# Mutating a nanobody against a hemerythrin-like protein

The target is a hemerythrin-like domain-containing protein from *Actinophytocola*.

Target sequence: MNDRLTAFGNQLIESHIRLRELLARLRDGTYTGVDLATHCLTFCAVLTAHHSAEDDEGFPVLAQHFPELRAVLTELKHDHRQVAEVLDRLKDVPTMDVVTAERELDTLAALLETHLVYEEKKLVAALNQLAPTHEEARALANAVTLSQP

Starting nanobody, numbered sequentially: EVQLVESGGGVVQPGGSLRLSCAASGFTFSDYFMYWYRQAAGIERELIAAIIYDGMTIYVDSVKGRFTISRDNSENTMYLQMNSLRAEDTGLYYCARPGPRPNRNRYPFGRVDSWGQGTLVTVSS

A model of the two together, with the target as the first chain:
């Protein structure tokens, strides 16, 4: 049946809205102390899993169906590596001072926003047009939905 | 009082290079992200590059590999080295600073609260 579950681009947008919301909570004073560290590490794991599913599962399906997107997908993987560098530094958030943690989260927010805007601009229409096989649909679903915290 | 003064714009042929400067005063320069925006005729200003507290750089895809943003915190100056210029790079280039940290908490780059006057770059044969 042609329903919301087959509109992978719309699901990606929804997941990206959720990522933006989670990151905003880390930055707006909602969490302090141990709670900030706990929620920050949880967010980092969710974002890492999202980018890994894109790189390893979703992007290969897109590259097969849309050869013209291969250069874009390479650029997006590069963005994921830049994000991963910040996430690697944030592994130390339990022992970071507050100012250092805030600066790292500012950096992550700026990097992620530029990346998400570009990814949505370039991929959403293709994801919404795609007619995947059963295996391809599972790979795409993994890439456009967020893992549980 | 916050002041941002751009310089270095001019007329250049396609494939050429320019270096823009932004002299900043009135705030602790090293505590802020700094931005370059550009505005082509009939289009809203668009972010093209940002430089973060620790020197990490962010570029939009249209300028990646051709433009390099840098900062010298001891001179309170930001730079944009523009190489391999194309006709579509023509526009008014603005130095920009986000608002203080409380404003930045809700926005990834923060709302721009201070703009320079702009420096014109024209790429034509």

All structures and binding changes here come from computational prediction, with nothing measured in the lab.

## The binder loops around target A110

The first trial, F109Y, is predicted to bind more weakly than the start. In the binder's CDR3, F109 rests against target A110. Tyrosine adds only a hydroxyl, which may be costly to bury there, but the variant has no reliable pose to confirm this.

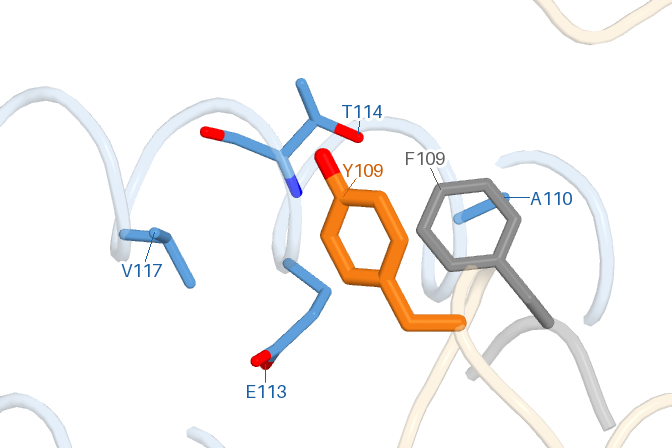
F109Y overlaid on the earlier pose near target A110 and E113, with the old side chain gray, the new one orange and target residues blue. These views use one predicted model apiece and draw its polar contacts as dashes; the discussion ignores those that don't recur across predictions.

F33N/R101P also scores below the start. Binder F33, in CDR1, lies against target D106 and A110, while R101, in CDR3, forms salt bridges with target E102 and D106. Proline cannot keep those bridges, though either mutation could be responsible.

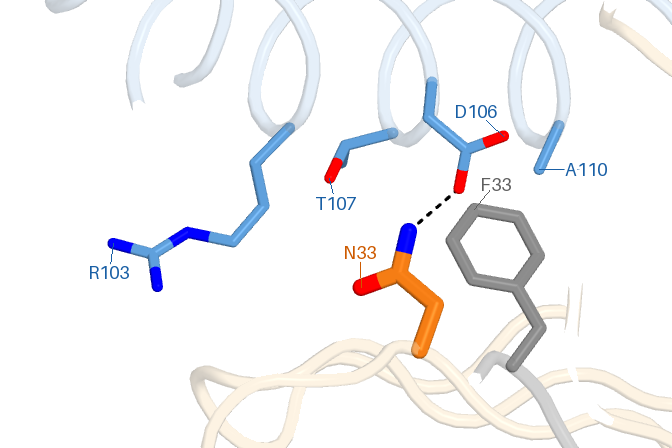
F33N beside target D106, T107 and A110.

I58F is expected to reduce affinity sharply. In CDR2, I58 nestles among target A110, L111 and T114. Phenylalanine is hydrophobic too, so the likely trouble is fitting its broad, rigid ring.

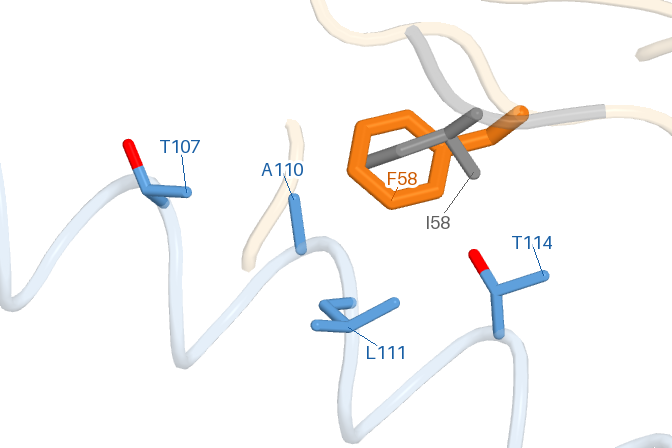
I58F with target A110, L111 and T114.

F109W is predicted to be neutral, so the start remains the working design. Tryptophan keeps the contact with target A110, reaches E113 and T114, and hydrogen-bonds to T114. Touching more of the target brings no evident advantage here.

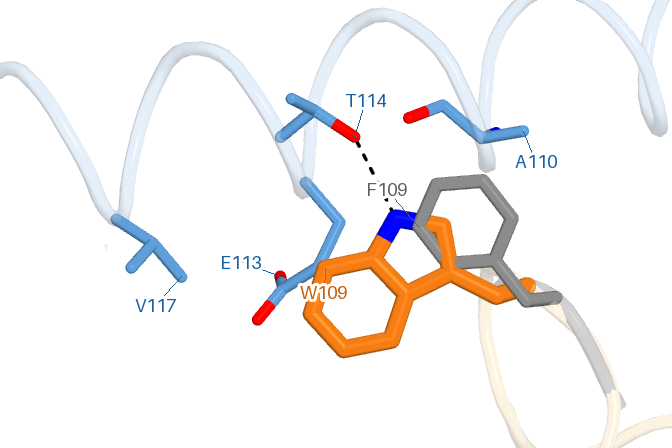
F109W with target A110, E113 and T114.

## Along the target helix from R103 to T114

I52Q/Y107G is expected to be a much weaker binder. CDR2's I52 leans on target T107, while CDR3's Y107 only grazes target R27. Glutamine may be too polar for the first contact, or glycine may loosen CDR3.

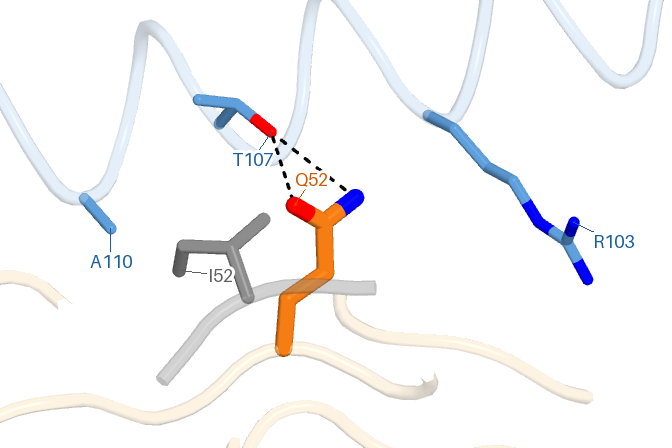
I52Q near target R103, T107 and A110.

Y53Q/T57L scores far below the working design. Binder Y53 lies against target R103 and hydrogen-bonds to D106, whereas its CDR2 neighbor T57 hardly reaches target Q82. Losing the aromatic ring is a plausible cause, but the trial does not isolate it.

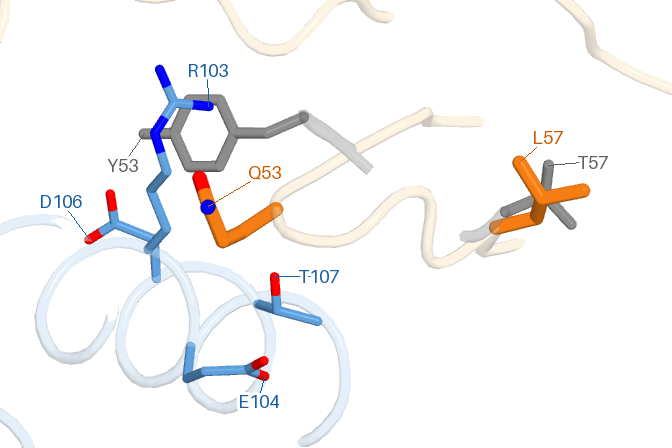
The Y53Q/T57L variant overlaid on the earlier pose, near target R103 and D106.

S30R/F33N is predicted to be strongly deleterious. In CDR1, S30 just brushes target R103, so arginine could bring two positive charges together. The binder also gives up F33's packing against target D106 and A110, and the two effects cannot be separated.

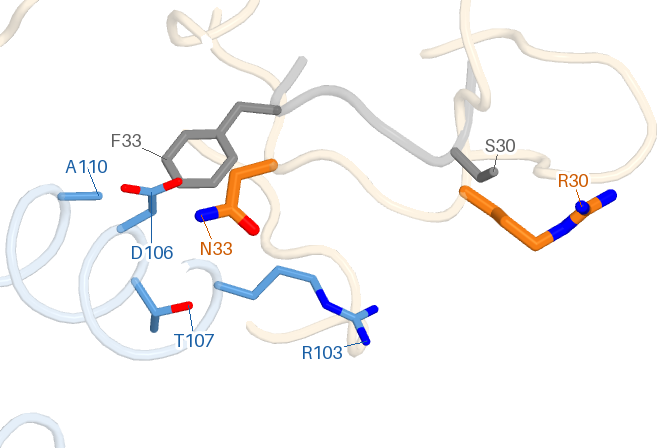
S30R/F33N near target R103, D106 and A110.

I58A/R101P is predicted to bind far more weakly. Alanine would leave space where binder I58 meets target A110, L111 and T114, and proline removes the charge paired with target E102 and D106. Two parts of the interface probably suffer at once.

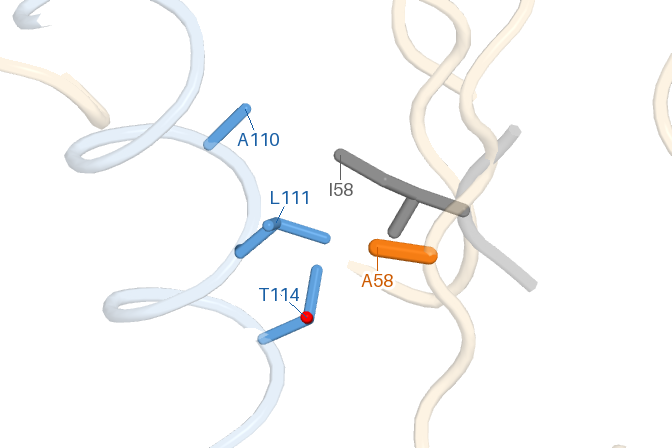
I58A facing target A110, L111 and T114.

With R104E/P108V, a large drop in affinity is expected. In CDR3, R104 has a backbone hydrogen bond with target R27, and P108 sits against target A109 and E113. Reversing a charge and removing proline's constraint may unsettle the loop, though the new pose is too uncertain to tell.

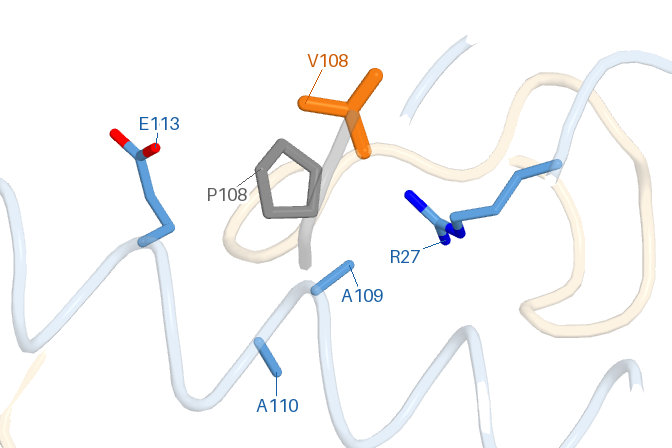
P108V overlaid on the earlier pose, near target A109 and E113.

I52L is predicted to bind much more tightly and becomes the working design. Leucine keeps the contact with target T107 and also reaches A110. Moving the side chain's branch point seems to improve the fit, even though a salt bridge between binder K64 and target D79 disappears.

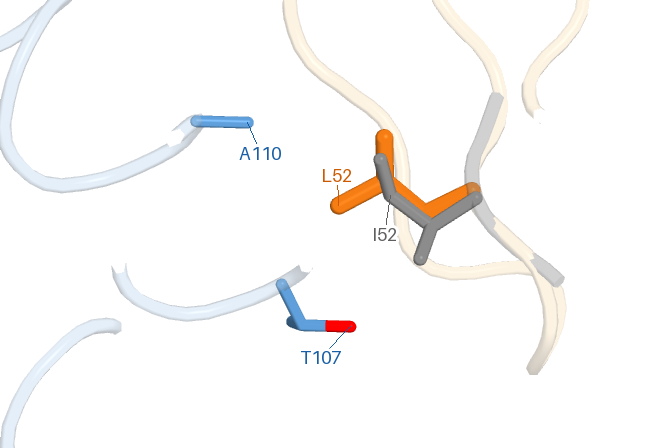
I52L beside target T107 and A110.

F29I/L52F scores far below this new working design. Binder F29 has no consistent target contact, but may support CDR1 from within. Disturbing it could matter, as could forcing a ring into the space where leucine meets target T107 and A110.

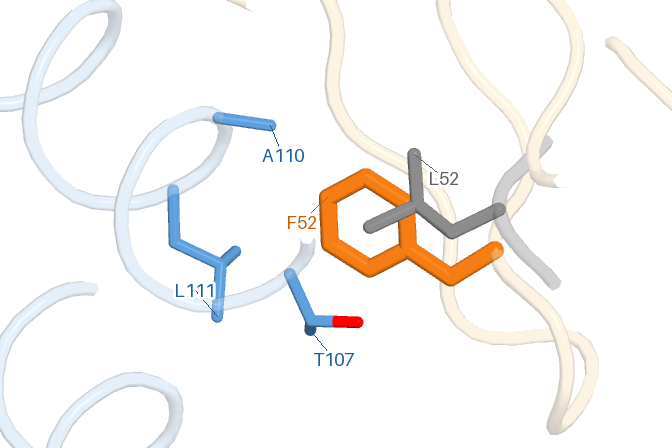
L52F beside target T107, A110 and L111.

## CDR1, CDR2 and the target's Q82 to R89 stretch

F33N/N105G is expected to enhance affinity, and both mutations join the working design. N33 trades packing against target D106 and A110 for a hydrogen bond to T107. In CDR3, N105 rested on target D28, while glycine only skims that area. Elsewhere, binder Y53 shifts its hydrogen bond from target D106 to E104, and binder R101 loses its bridge to D106.

F33N appeared earlier in two lower-scoring pairs, so its partner mutation or the presence of L52 probably matters.

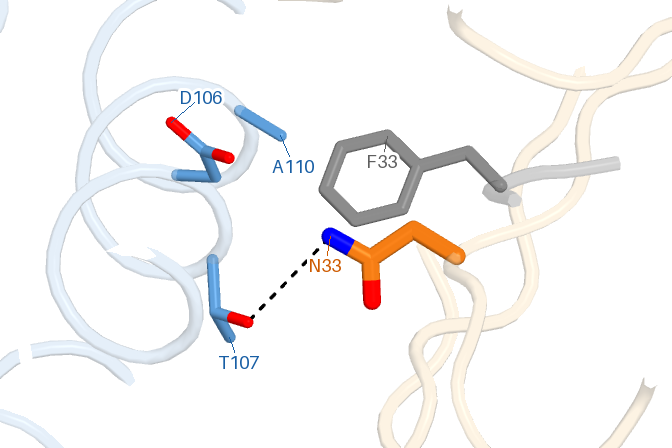
F33N with target D106, T107 and A110.

M56Q/G105R is expected to be a weaker binder. CDR2's M56 spans target Q82, E85, V86 and L111, and glutamine retains only Q82. Binder R105 finds no lasting partner, while neighboring R104 loses its bonds to target R27 and D106. New contacts from binder T57 and R106 apparently do not compensate.

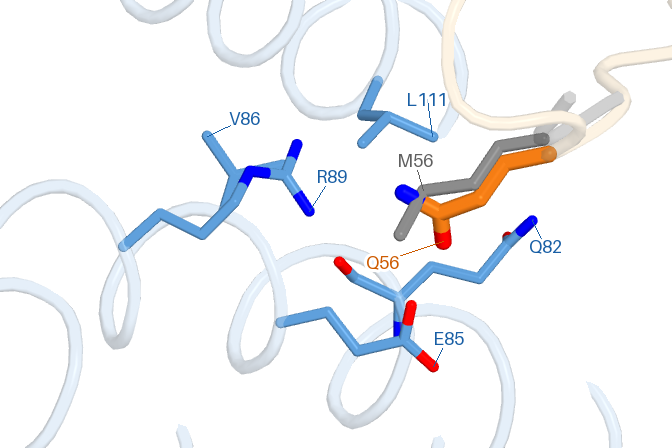
M56Q among target Q82, E85, V86 and L111.

Y53R/F109L is predicted to be highly deleterious. Binder Y53 covers target R103, E104 and T107, and binder F109 meets target A110 and E113. Both rings are removed, and the arginine may also be repelled by target R103.

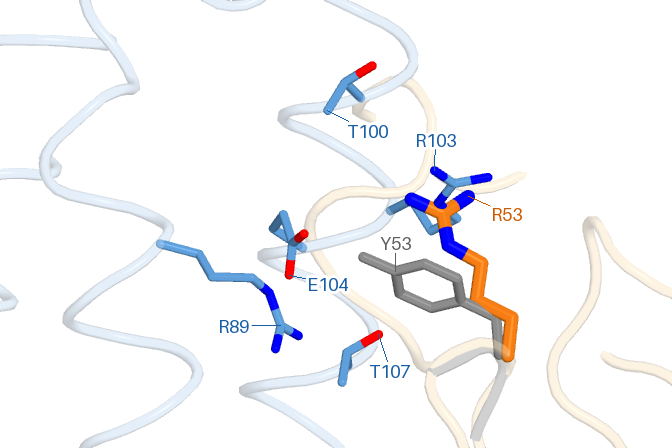
Y53R overlaid on the earlier pose, near target R103, E104 and T107.

M56K/P102R scores above the working design and is carried forward. Lysine still lies along target Q82, E85 and L111, and adds a salt bridge to E85 despite the like charge of nearby R89. Binder position 102 has no stable target contact before or after. The bridge is a tempting explanation, but replacing proline could also help by changing CDR3's shape.

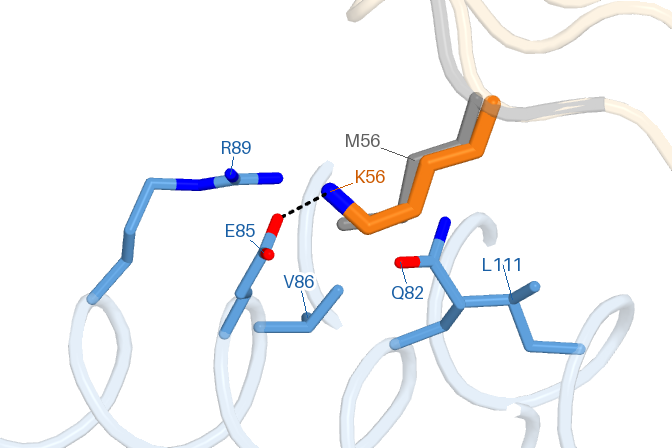
M56K among target Q82, E85, R89 and L111.

## Around target R89, R103 and R27

D54E/Y107R is expected to reduce affinity greatly. CDR2's D54 forms a salt bridge with target R89, and binder Y107 has a backbone hydrogen bond with target R27. Glutamate may be too long for the first pairing, or the new arginine may repel R27. No dependable pose distinguishes these possibilities.

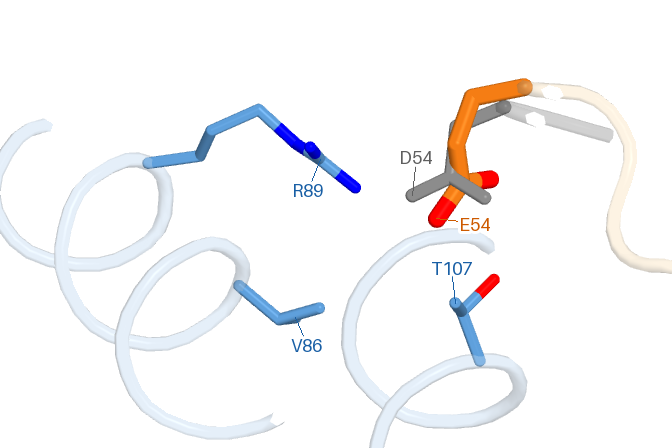
D54E overlaid on the earlier pose, near target V86 and R89.

D31W/D54Y is predicted to bind more weakly. The binder's aspartates formed salt bridges with target R103 and R89. Tryptophan now rests on target V99 and R103, and tyrosine on R89 and T107, while binder K56 loses its bridge to target E85. Aromatic packing seems a poor exchange for these charge pairs.

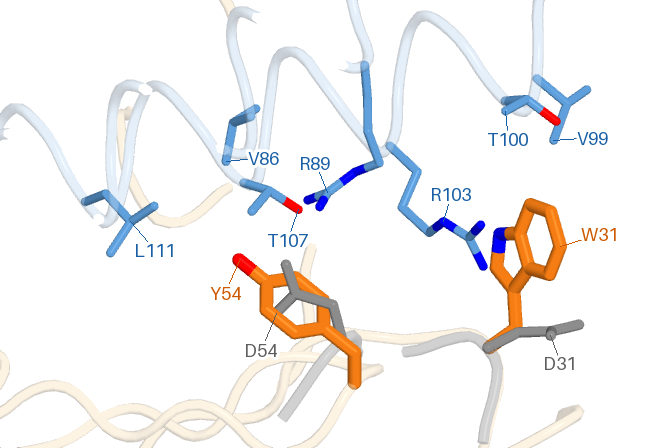
D31W/D54Y with target R89, V99, R103 and T107.

R104Y scores about level with the working design and is not kept. Arginine bridges to target E102 and D106 and has a backbone hydrogen bond with R27, whereas tyrosine merely grazes R27. Relief of repulsion from R27 might offset the losses, but the contacts do not clearly explain the tie.

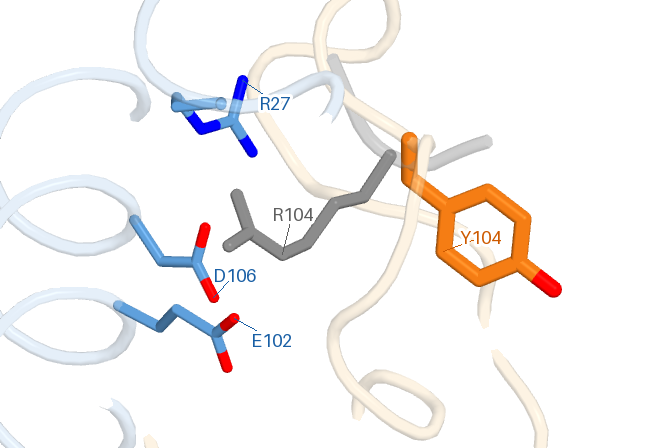
R104Y near target R27, E102 and D106.

## What this target wants from a binder

The best design carries F33N/I52L/M56K/P102R/N105G and is predicted to bind far more tightly than the start, with a confidently modelled interface.

Final sequence: EVQLVESGGGVVQPGGSLRLSCAASGFTFSDYNMYWYRQAAGIERELIAAILYDGKTIYVDSVKGRFTISRDNSENTMYLQMNSLRAEDTGLYYCARPGPRRNRGRYPFGRVDSWGQGTLVTVSS

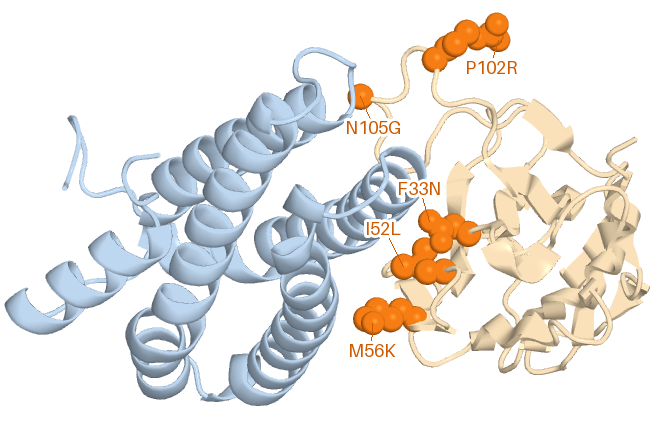
The final complex, with the target pale blue, the binder pale orange and side chains that differ from the start as orange spheres.

The predictions favor medium-sized aliphatic side chains against target T107, A110, L111 and T114: leucine at binder position 52, the only mutation to help on its own, and isoleucine at 58. Around them they favor aromatic rings, with tyrosine at 53 and phenylalanine or tryptophan at 109.

Farther out, they favor complementary charges: binder D31 with target R103, binder D54 with target R89, binder K56 with target E85, and binder R101 with target E102. The best design also has a small polar residue at 33, glycine at 105 and proline at 108. All of these preferences rest on paired mutations, so they are less certain. Binder position 104 tolerates tyrosine despite losing its salt bridges.

The predictions argue against phenylalanine at binder position 58 and tyrosine at 109. More tentatively, they discourage a polar or aromatic residue at 52, alanine at 58, proline at 101, and trading the aspartates at 31 and 54 for bulky rings.